Designing a minibinder for a PRC-barrel protein

How does a binder grip a surface where oily and charged side chains lie side by side? This site, on a PRC-barrel domain containing protein from Bradyrhizobium erythrophlei, mixes leucines and methionine with acids and bases along a helix and nearby strands. Every structure and binding outcome here is computed, not measured.

The target sequence: MSASSNGDKRGMNILRELHAAEQDLVGRTVVLTDGTAGTIDDVFLDDEHGLRISIRGHEGRWPISTVKHIES

The starting binder, 89 residues long: SNLEEELEEAILFSKEMQEKIIAFLRKKKRRFERELRRGESEYALREGPAITEGINGLLNSPKVSPELKKVMREVVEVYEKIVAAKAAQ

Folding the sequences together gives this model.
């Protein structure tokens, strides 16, 4: 038995959020507010509990809030 | 309200949702297995912490199906092998 139902809800929400973000974002072309453009190749939960993305060929990890445009 | 929370929980642990999470974790397992075979760790070190945090909250939950628990344990096992292999370098 889980020690807390909130603990298992949190666990499932983490996995659900990662699954949904991956389904929605990976493989799409984006342009960031700084002008960087490319294809999203990964999504992450950062230590501060925010979604970040990586872009193919770039080393950065960008907050989702820096996405200016999303294409196909 | 109590009813809204109960409905949200039922949807969250529904068979449909657990099947989606099983498929998601199987994909992650395959990706981690590829890294383990190739002696690589970048993807697992990037993705694994959040995935294992989610899994750790669920392994003992009676709401989680045996199939999902099996996949969760397999993912953690491969992830831990990658971490151990990296630490040995």
């Amino acid at each position: 038995m889980s020690a807390s139902s909130n603990g298992d809800k949190r666990g499932m929400n983490i996995l659900r959020e990662l699954h949904a973000a991956e389904q929605d974002l990976v493989g799409r072309t984006v342009v960031l507010t700084d002008g960087t453009a490319g294809t999203i190749d990964d999504v992450f939960l950062d230590d501060e509990h925010g979604l970040r993305i990586s872009i193919r060929g770039h080393e950065g990890r960008w907050p989702i809030s820096t996405v200016k445009h999303i294409e196909s | 309200s109590n009813l809204e929370e109960e409905l949200e929980e039922a949807i969250l642990f529904s068979k449909e949702m657990q099947e989606k999470i099983i498929a998601f974790l199987r994909k992650k397992k395959r990706r981690f297995e590829r890294e383990l075979r190739r002696g690589e760790s970048e993807y697992a070190l990037r993705e694994g912490p959040a995935i294992t945090e989610g899994i750790n909250g669920l392994l003992n939950s009676p709401k989680v199906s045996p199939e999902l628990k099996k996949v969760m344990r397999e993912v953690v096992e491969v992830y831990e092998k990658i971490v151990a292999a990296k630490a040995a370098q």

Changes are always to the binder. Each trial is built on the baseline, the best design so far, and compared with it.

The first trial changes phenylalanine 13 to glutamate. The ring rests against the target's Asp8, Lys9 and Met12. Per the model, binding drops sharply, and no reliable complex emerges. Glutamate probably fails to cover the methionine and brings negative charge near Asp8.

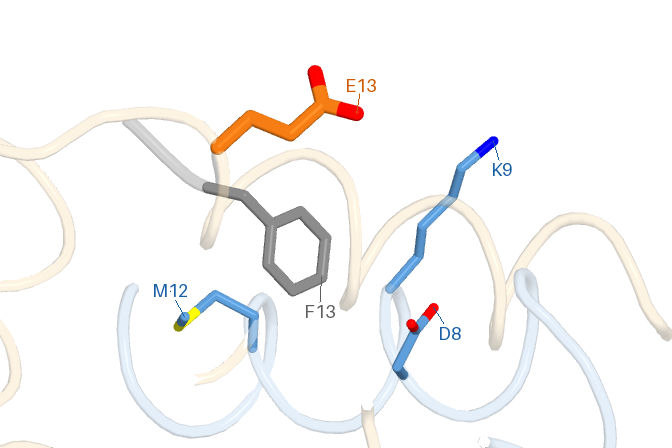
Phenylalanine 13 to glutamate, overlaid on the earlier pose, with the old side chain gray, the new orange, and target Asp8, Lys9 and Met12 blue. Throughout, dashed lines are the polar contacts of just the one model drawn; only those that persist from model to model count as bonds in the text.

Next is serine 61 to threonine, at a loop residue that hydrogen-bonds to the target's Asp8. The prediction is a large setback, with the binder's placement uncertain. Threonine keeps the hydroxyl, so perhaps its extra methyl crowds the contact or strains the loop.

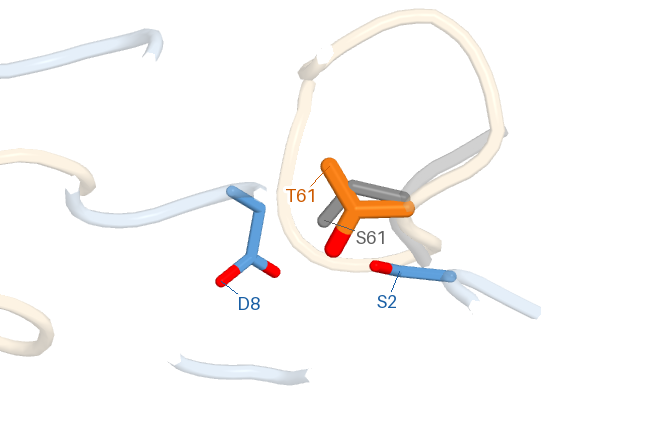
Serine 61 to threonine, overlaid on the earlier pose near target Ser2 and Asp8.

Changing tyrosine 43 to phenylalanine removes the hydroxyl from a side chain touching the target's Asp42. Judged against the baseline, this diminishes predicted binding. The ring now meets target Phe44, and binder Glu9 loses target Lys9. The hydroxyl may suit the polar surroundings, though other shifts blur the cause.

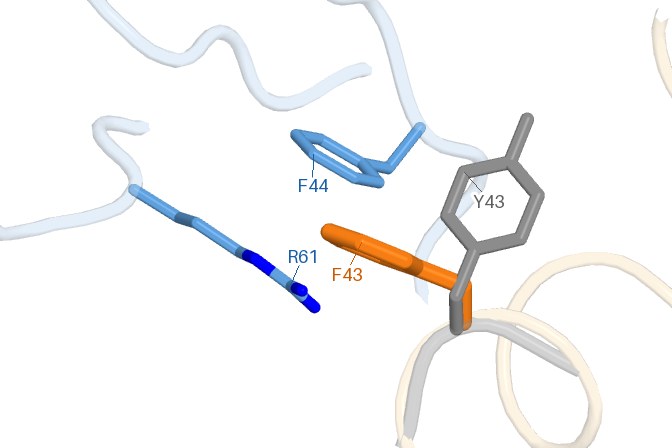
Tyrosine 43 to phenylalanine near target Phe44 and Arg61, with the old binder overlaid on the new pose.

Lysine 20 to glutamate reverses a charge that grazes the target's His19. With this change, the modelled interaction is reinforced. Glu20 hydrogen-bonds to the histidine, plausibly outweighing the loss of binder Glu9's salt bridge to target Lys9. This becomes the baseline.

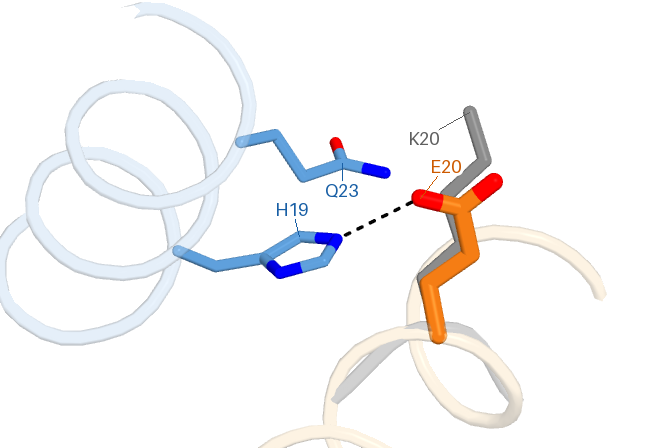
Lysine 20 to glutamate, beside target His19 and Gln23.

Glutamate 53 to lysine alters a residue that pairs with the target's Arg10 and touches Ile14. We would expect binding on par with the baseline's. Lysine still touches Ile14 and pairs with target Asp47 instead, so one salt bridge seems to replace another. The baseline stays.

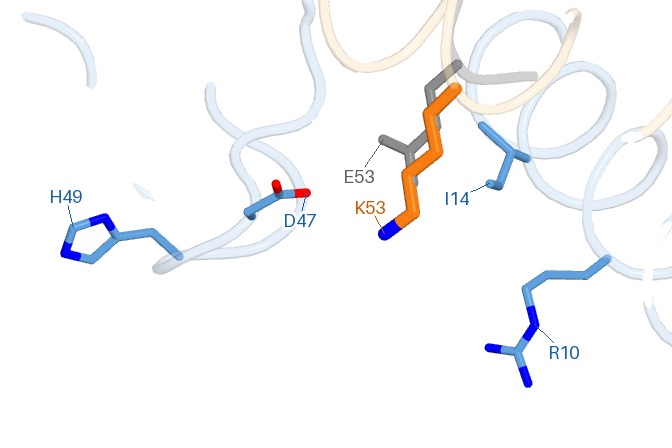
Glutamate 53 to lysine, among target Arg10, Ile14, Asp47 and His49.

Now comes glutamate 47 to arginine. The glutamate touches the target's Phe44 and sits near the like-charged Asp42. Modelled binding moves downward. Arginine forms salt bridges with target Glu22 and Asp42, but binder Tyr43 loses Asp42 and binder Ala50 loses target Leu45. Its bulk may cost more than the charge pairing earns.

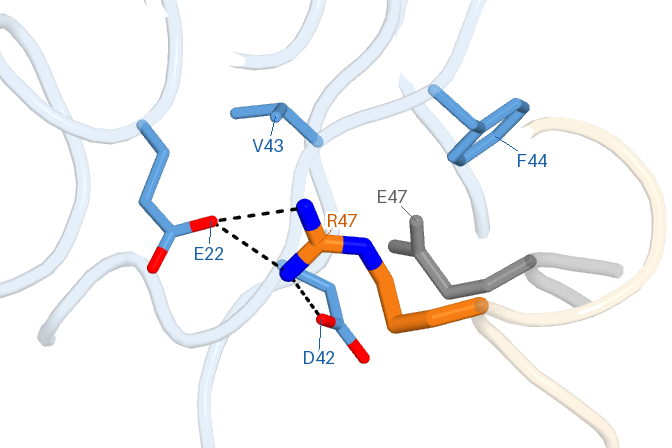
Glutamate 47 to arginine, near target Glu22, Asp42, Val43 and Phe44.

Phenylalanine 24 to lysine replaces a ring lying against the target's Leu18 and His19. The computed verdict is a major setback, without a dependable binding arrangement. A flexible, charged chain is probably a poor substitute for that broad nonpolar face.

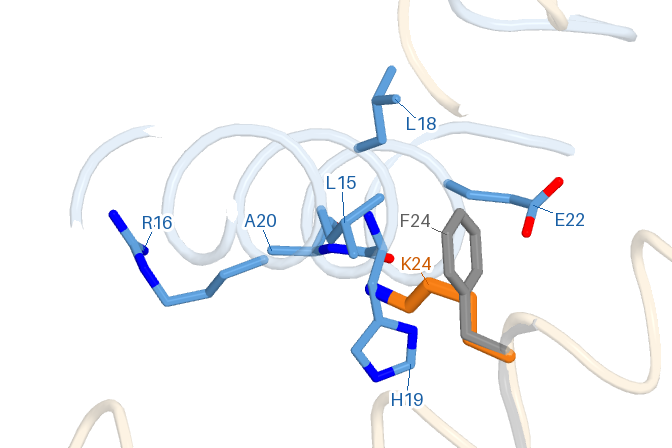
Phenylalanine 24 to lysine, overlaid on the earlier pose near target Leu18, His19 and Glu22.

Glutamate 47 to glutamine revisits the acid beside the target's Asp42 and Phe44. Relative to the baseline, it confers improved predicted binding. Glutamine keeps the Phe44 contact and hydrogen-bonds to Asp42 and the backbone of target Val43. The amide likely relieves repulsion and supplies a hydrogen-bond donor without adding bulk. It is carried forward.

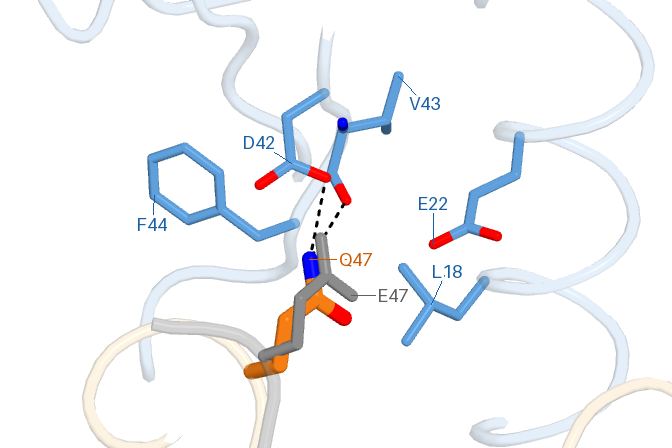
Glutamate 47 to glutamine, near target Asp42, Val43 and Phe44.

Glycine 54 to alanine adds a methyl where the binder only brushes the target's Gly11, Ile14 and Leu15. In the model, the interaction's strength is undisturbed. Alanine nestles against those residues, but losses elsewhere, including binder Gln47's hydrogen bond to target Asp42, may cancel the gain. The baseline keeps glycine.

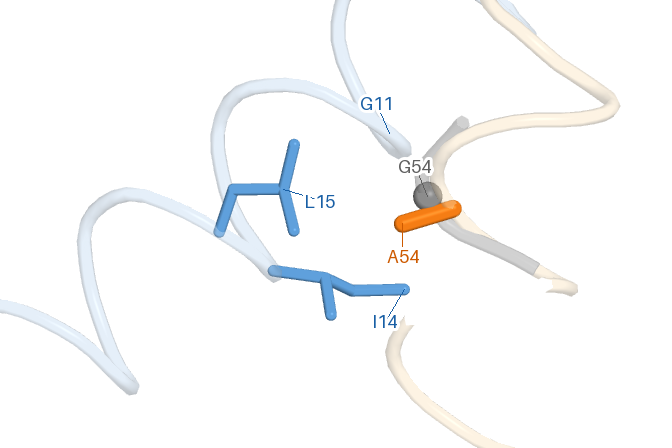
Glycine 54 to alanine, facing target Gly11, Ile14 and Leu15.

The next trial combines glutamate 20 to lysine, glutamate 35 to asparagine and glycine 54 to alanine. Glu20 by now only skims the target's His19, Glu35 has no lasting partner, and Gly54 lightly meets target Gly11, Ile14 and Leu15. We would expect stronger binding than the baseline's. Lys20 and Asn35 make no persistent contact, while Ala54 fits against its neighbors and binder Leu25 and Ile51 reach target Leu15. Tighter packing may help, but alanine alone was neutral, so no single change earns the credit. All three are kept.

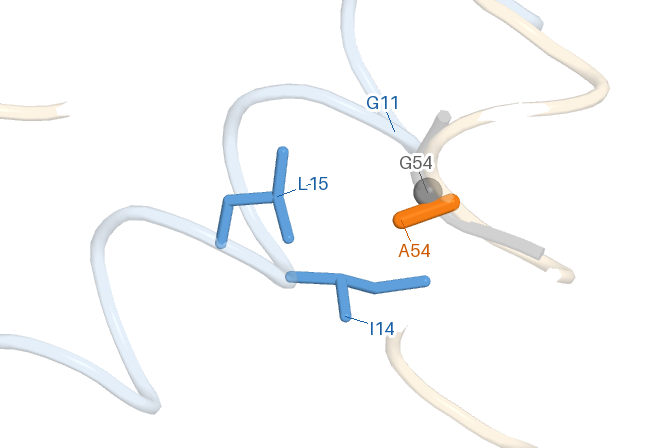
Glycine 54 to alanine within the combined variant, with target Gly11, Ile14 and Leu15.

Glutamate 9 to arginine comes with leucine 12 to valine and tyrosine 43 to valine. Glu9 currently lacks a partner, Leu12 lies against the target's Lys9, Met12 and Asn13, and Tyr43 grazes its Glu22 and Asp42. Predicted binding falls steeply. Arg9 engages target Ser5 and Asp8, Val12 touches Met12 and Arg16, and Val43 just reaches target Arg61. Binder Arg46 loses target Asp42 and Phe44. The smaller side chains may loosen the fit, but blame cannot be apportioned.

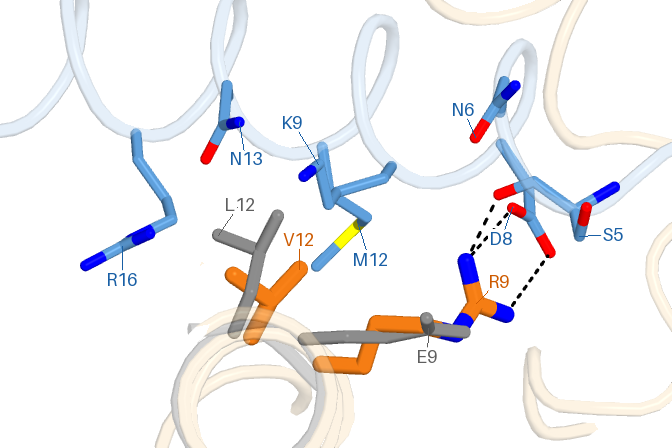
Leucine 12 to valine and glutamate 9 to arginine, near target Ser5, Asp8, Met12 and Arg16.

Another trial joins glutamate 9 to aspartate, serine 61 to alanine and methionine 72 to threonine. Glu9 is unpaired, Ser61 hydrogen-bonds to the target's Asp8, and Met72 skims its Leu15. In sum, the model shows a setback. Asp9 pairs with target Lys9 and Thr72 remains marginal. Ala61 touches Asp8 without the hydrogen bond, and binder Lys63 loses its salt bridge there. That weakened polar grip is a plausible cause, though not isolated.

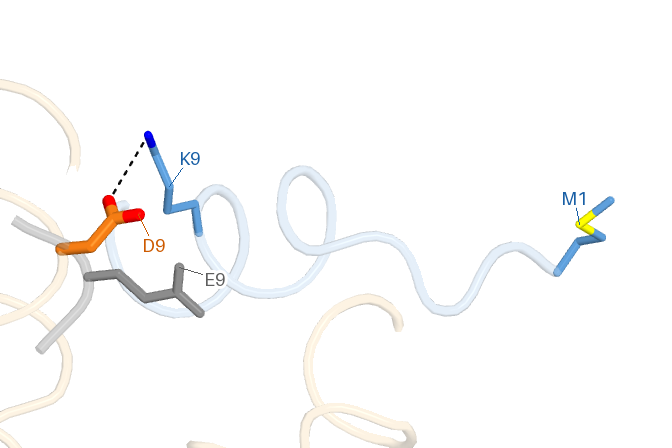
Glutamate 9 to aspartate, near target Met1 and Lys9.

Glutamate 8 to lysine swaps a residue with no regular target contact. Against the baseline, predicted binding is essentially unchanged. Lysine finds no partner either, which probably explains the indifference. The change is not kept.

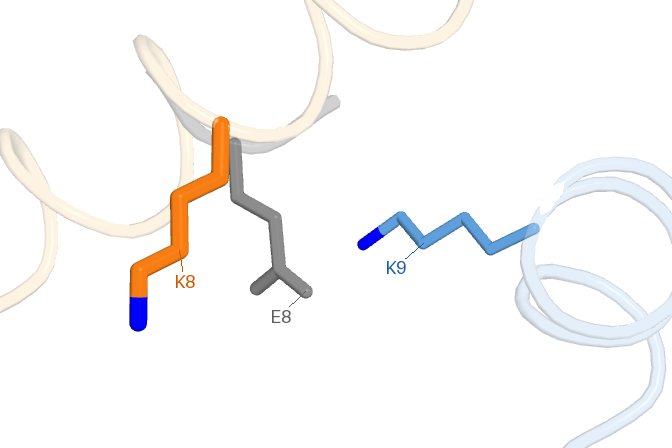
Glutamate 8 to lysine, with target Lys9.

Leucine 25 to phenylalanine, tyrosine 43 to methionine and serine 61 to proline arrive together. The original residues respectively touch the target's Leu15, graze Glu22 and Asp42, and hydrogen-bond to Asp8. The modelled interaction is severely undermined, leaving no trustworthy complex. Proline removes the hydroxyl and phenylalanine may crowd Leu15, but any of the changes could be responsible.

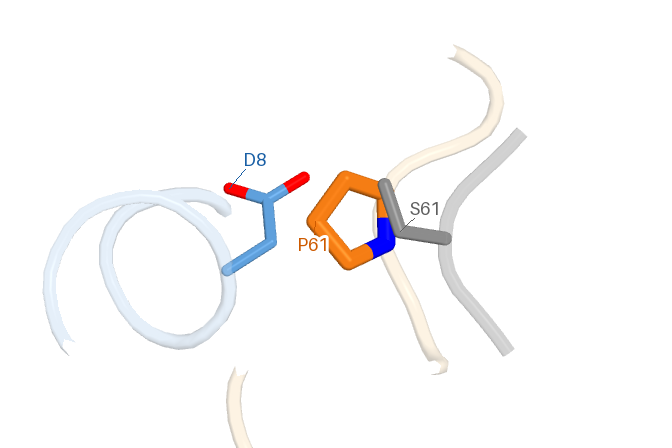
Serine 61 to proline, overlaid on the earlier pose beside target Asp8.

Glutamine 47 to asparagine shortens the side chain linking the target's Asp42, Val43 backbone and Phe44. We would expect weaker binding than the baseline's. Asparagine retains only the Asp42 hydrogen bond, suggesting that the amide needs glutamine's reach.

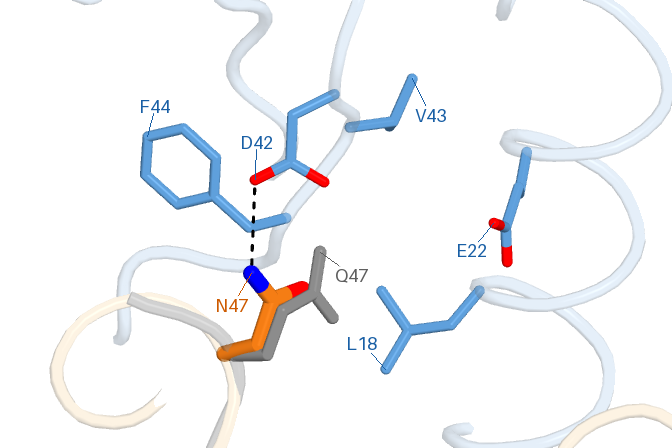
Glutamine 47 to asparagine, near target Asp42, Val43 and Phe44.

Leucine 25 to phenylalanine returns, with alanine 50 to lysine and alanine 54 to threonine. Leu25 touches the target's Leu15, Ala50 its Leu45, and Ala54 its Gly11, Ile14 and Leu15. Per the model, binding plunges, and the binder cannot be placed with confidence. Each replacement is larger, so crowding is a reasonable guess, with no single culprit established.

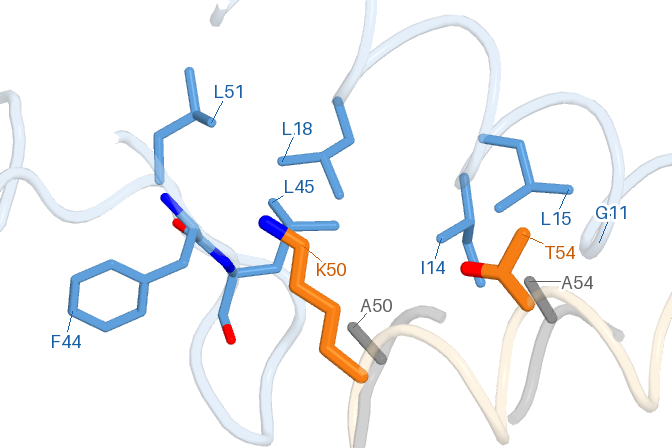
Alanine 54 to threonine and alanine 50 to lysine, overlaid on the earlier pose near target Gly11, Ile14, Leu15 and Leu45.

The best design carries Asn35, Gln47 and Ala54, with position 20 back at lysine, and is predicted to bind far better than the start: SNLEEELEEAILFSKEMQEKIIAFLRKKKRRFERNLRRGESEYALRQGPAITEAINGLLNSPKVSPELKKVMREVVEVYEKIVAAKAAQ

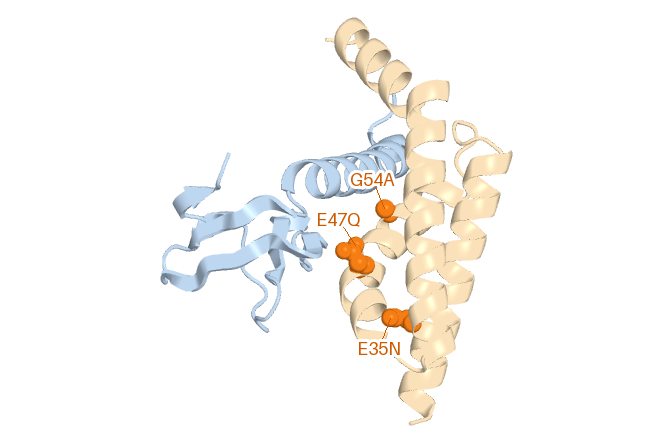
The final complex, target pale blue and binder pale orange, with side chains that differ from the start as orange spheres.

The predictions favor nonpolar cover along the target helix: binder Leu12, Phe13 and Leu58 around Met12, binder Ile21, Leu25 and Ile51 against Leu15, and binder Phe24 over Leu18 and His19. Small residues appear to suit binder positions 50 and 54, though larger, polar ones were tried only in combination.

Around that core, the model favors precisely sized polar groups. Binder Gln47 reaches target Asp42 and the Val43 backbone, binder Ser61 and Lys63 hold target Asp8, and binder Arg46 and Lys28 pair with target Asp42 and Glu22, respectively. Binder positions 8 and 53 tolerate either charge. The predictions disfavor charged replacements for Phe13 or Phe24, replacing Ser61 or Tyr43, and a charged or shortened side chain at position 47, even one that adds salt bridges.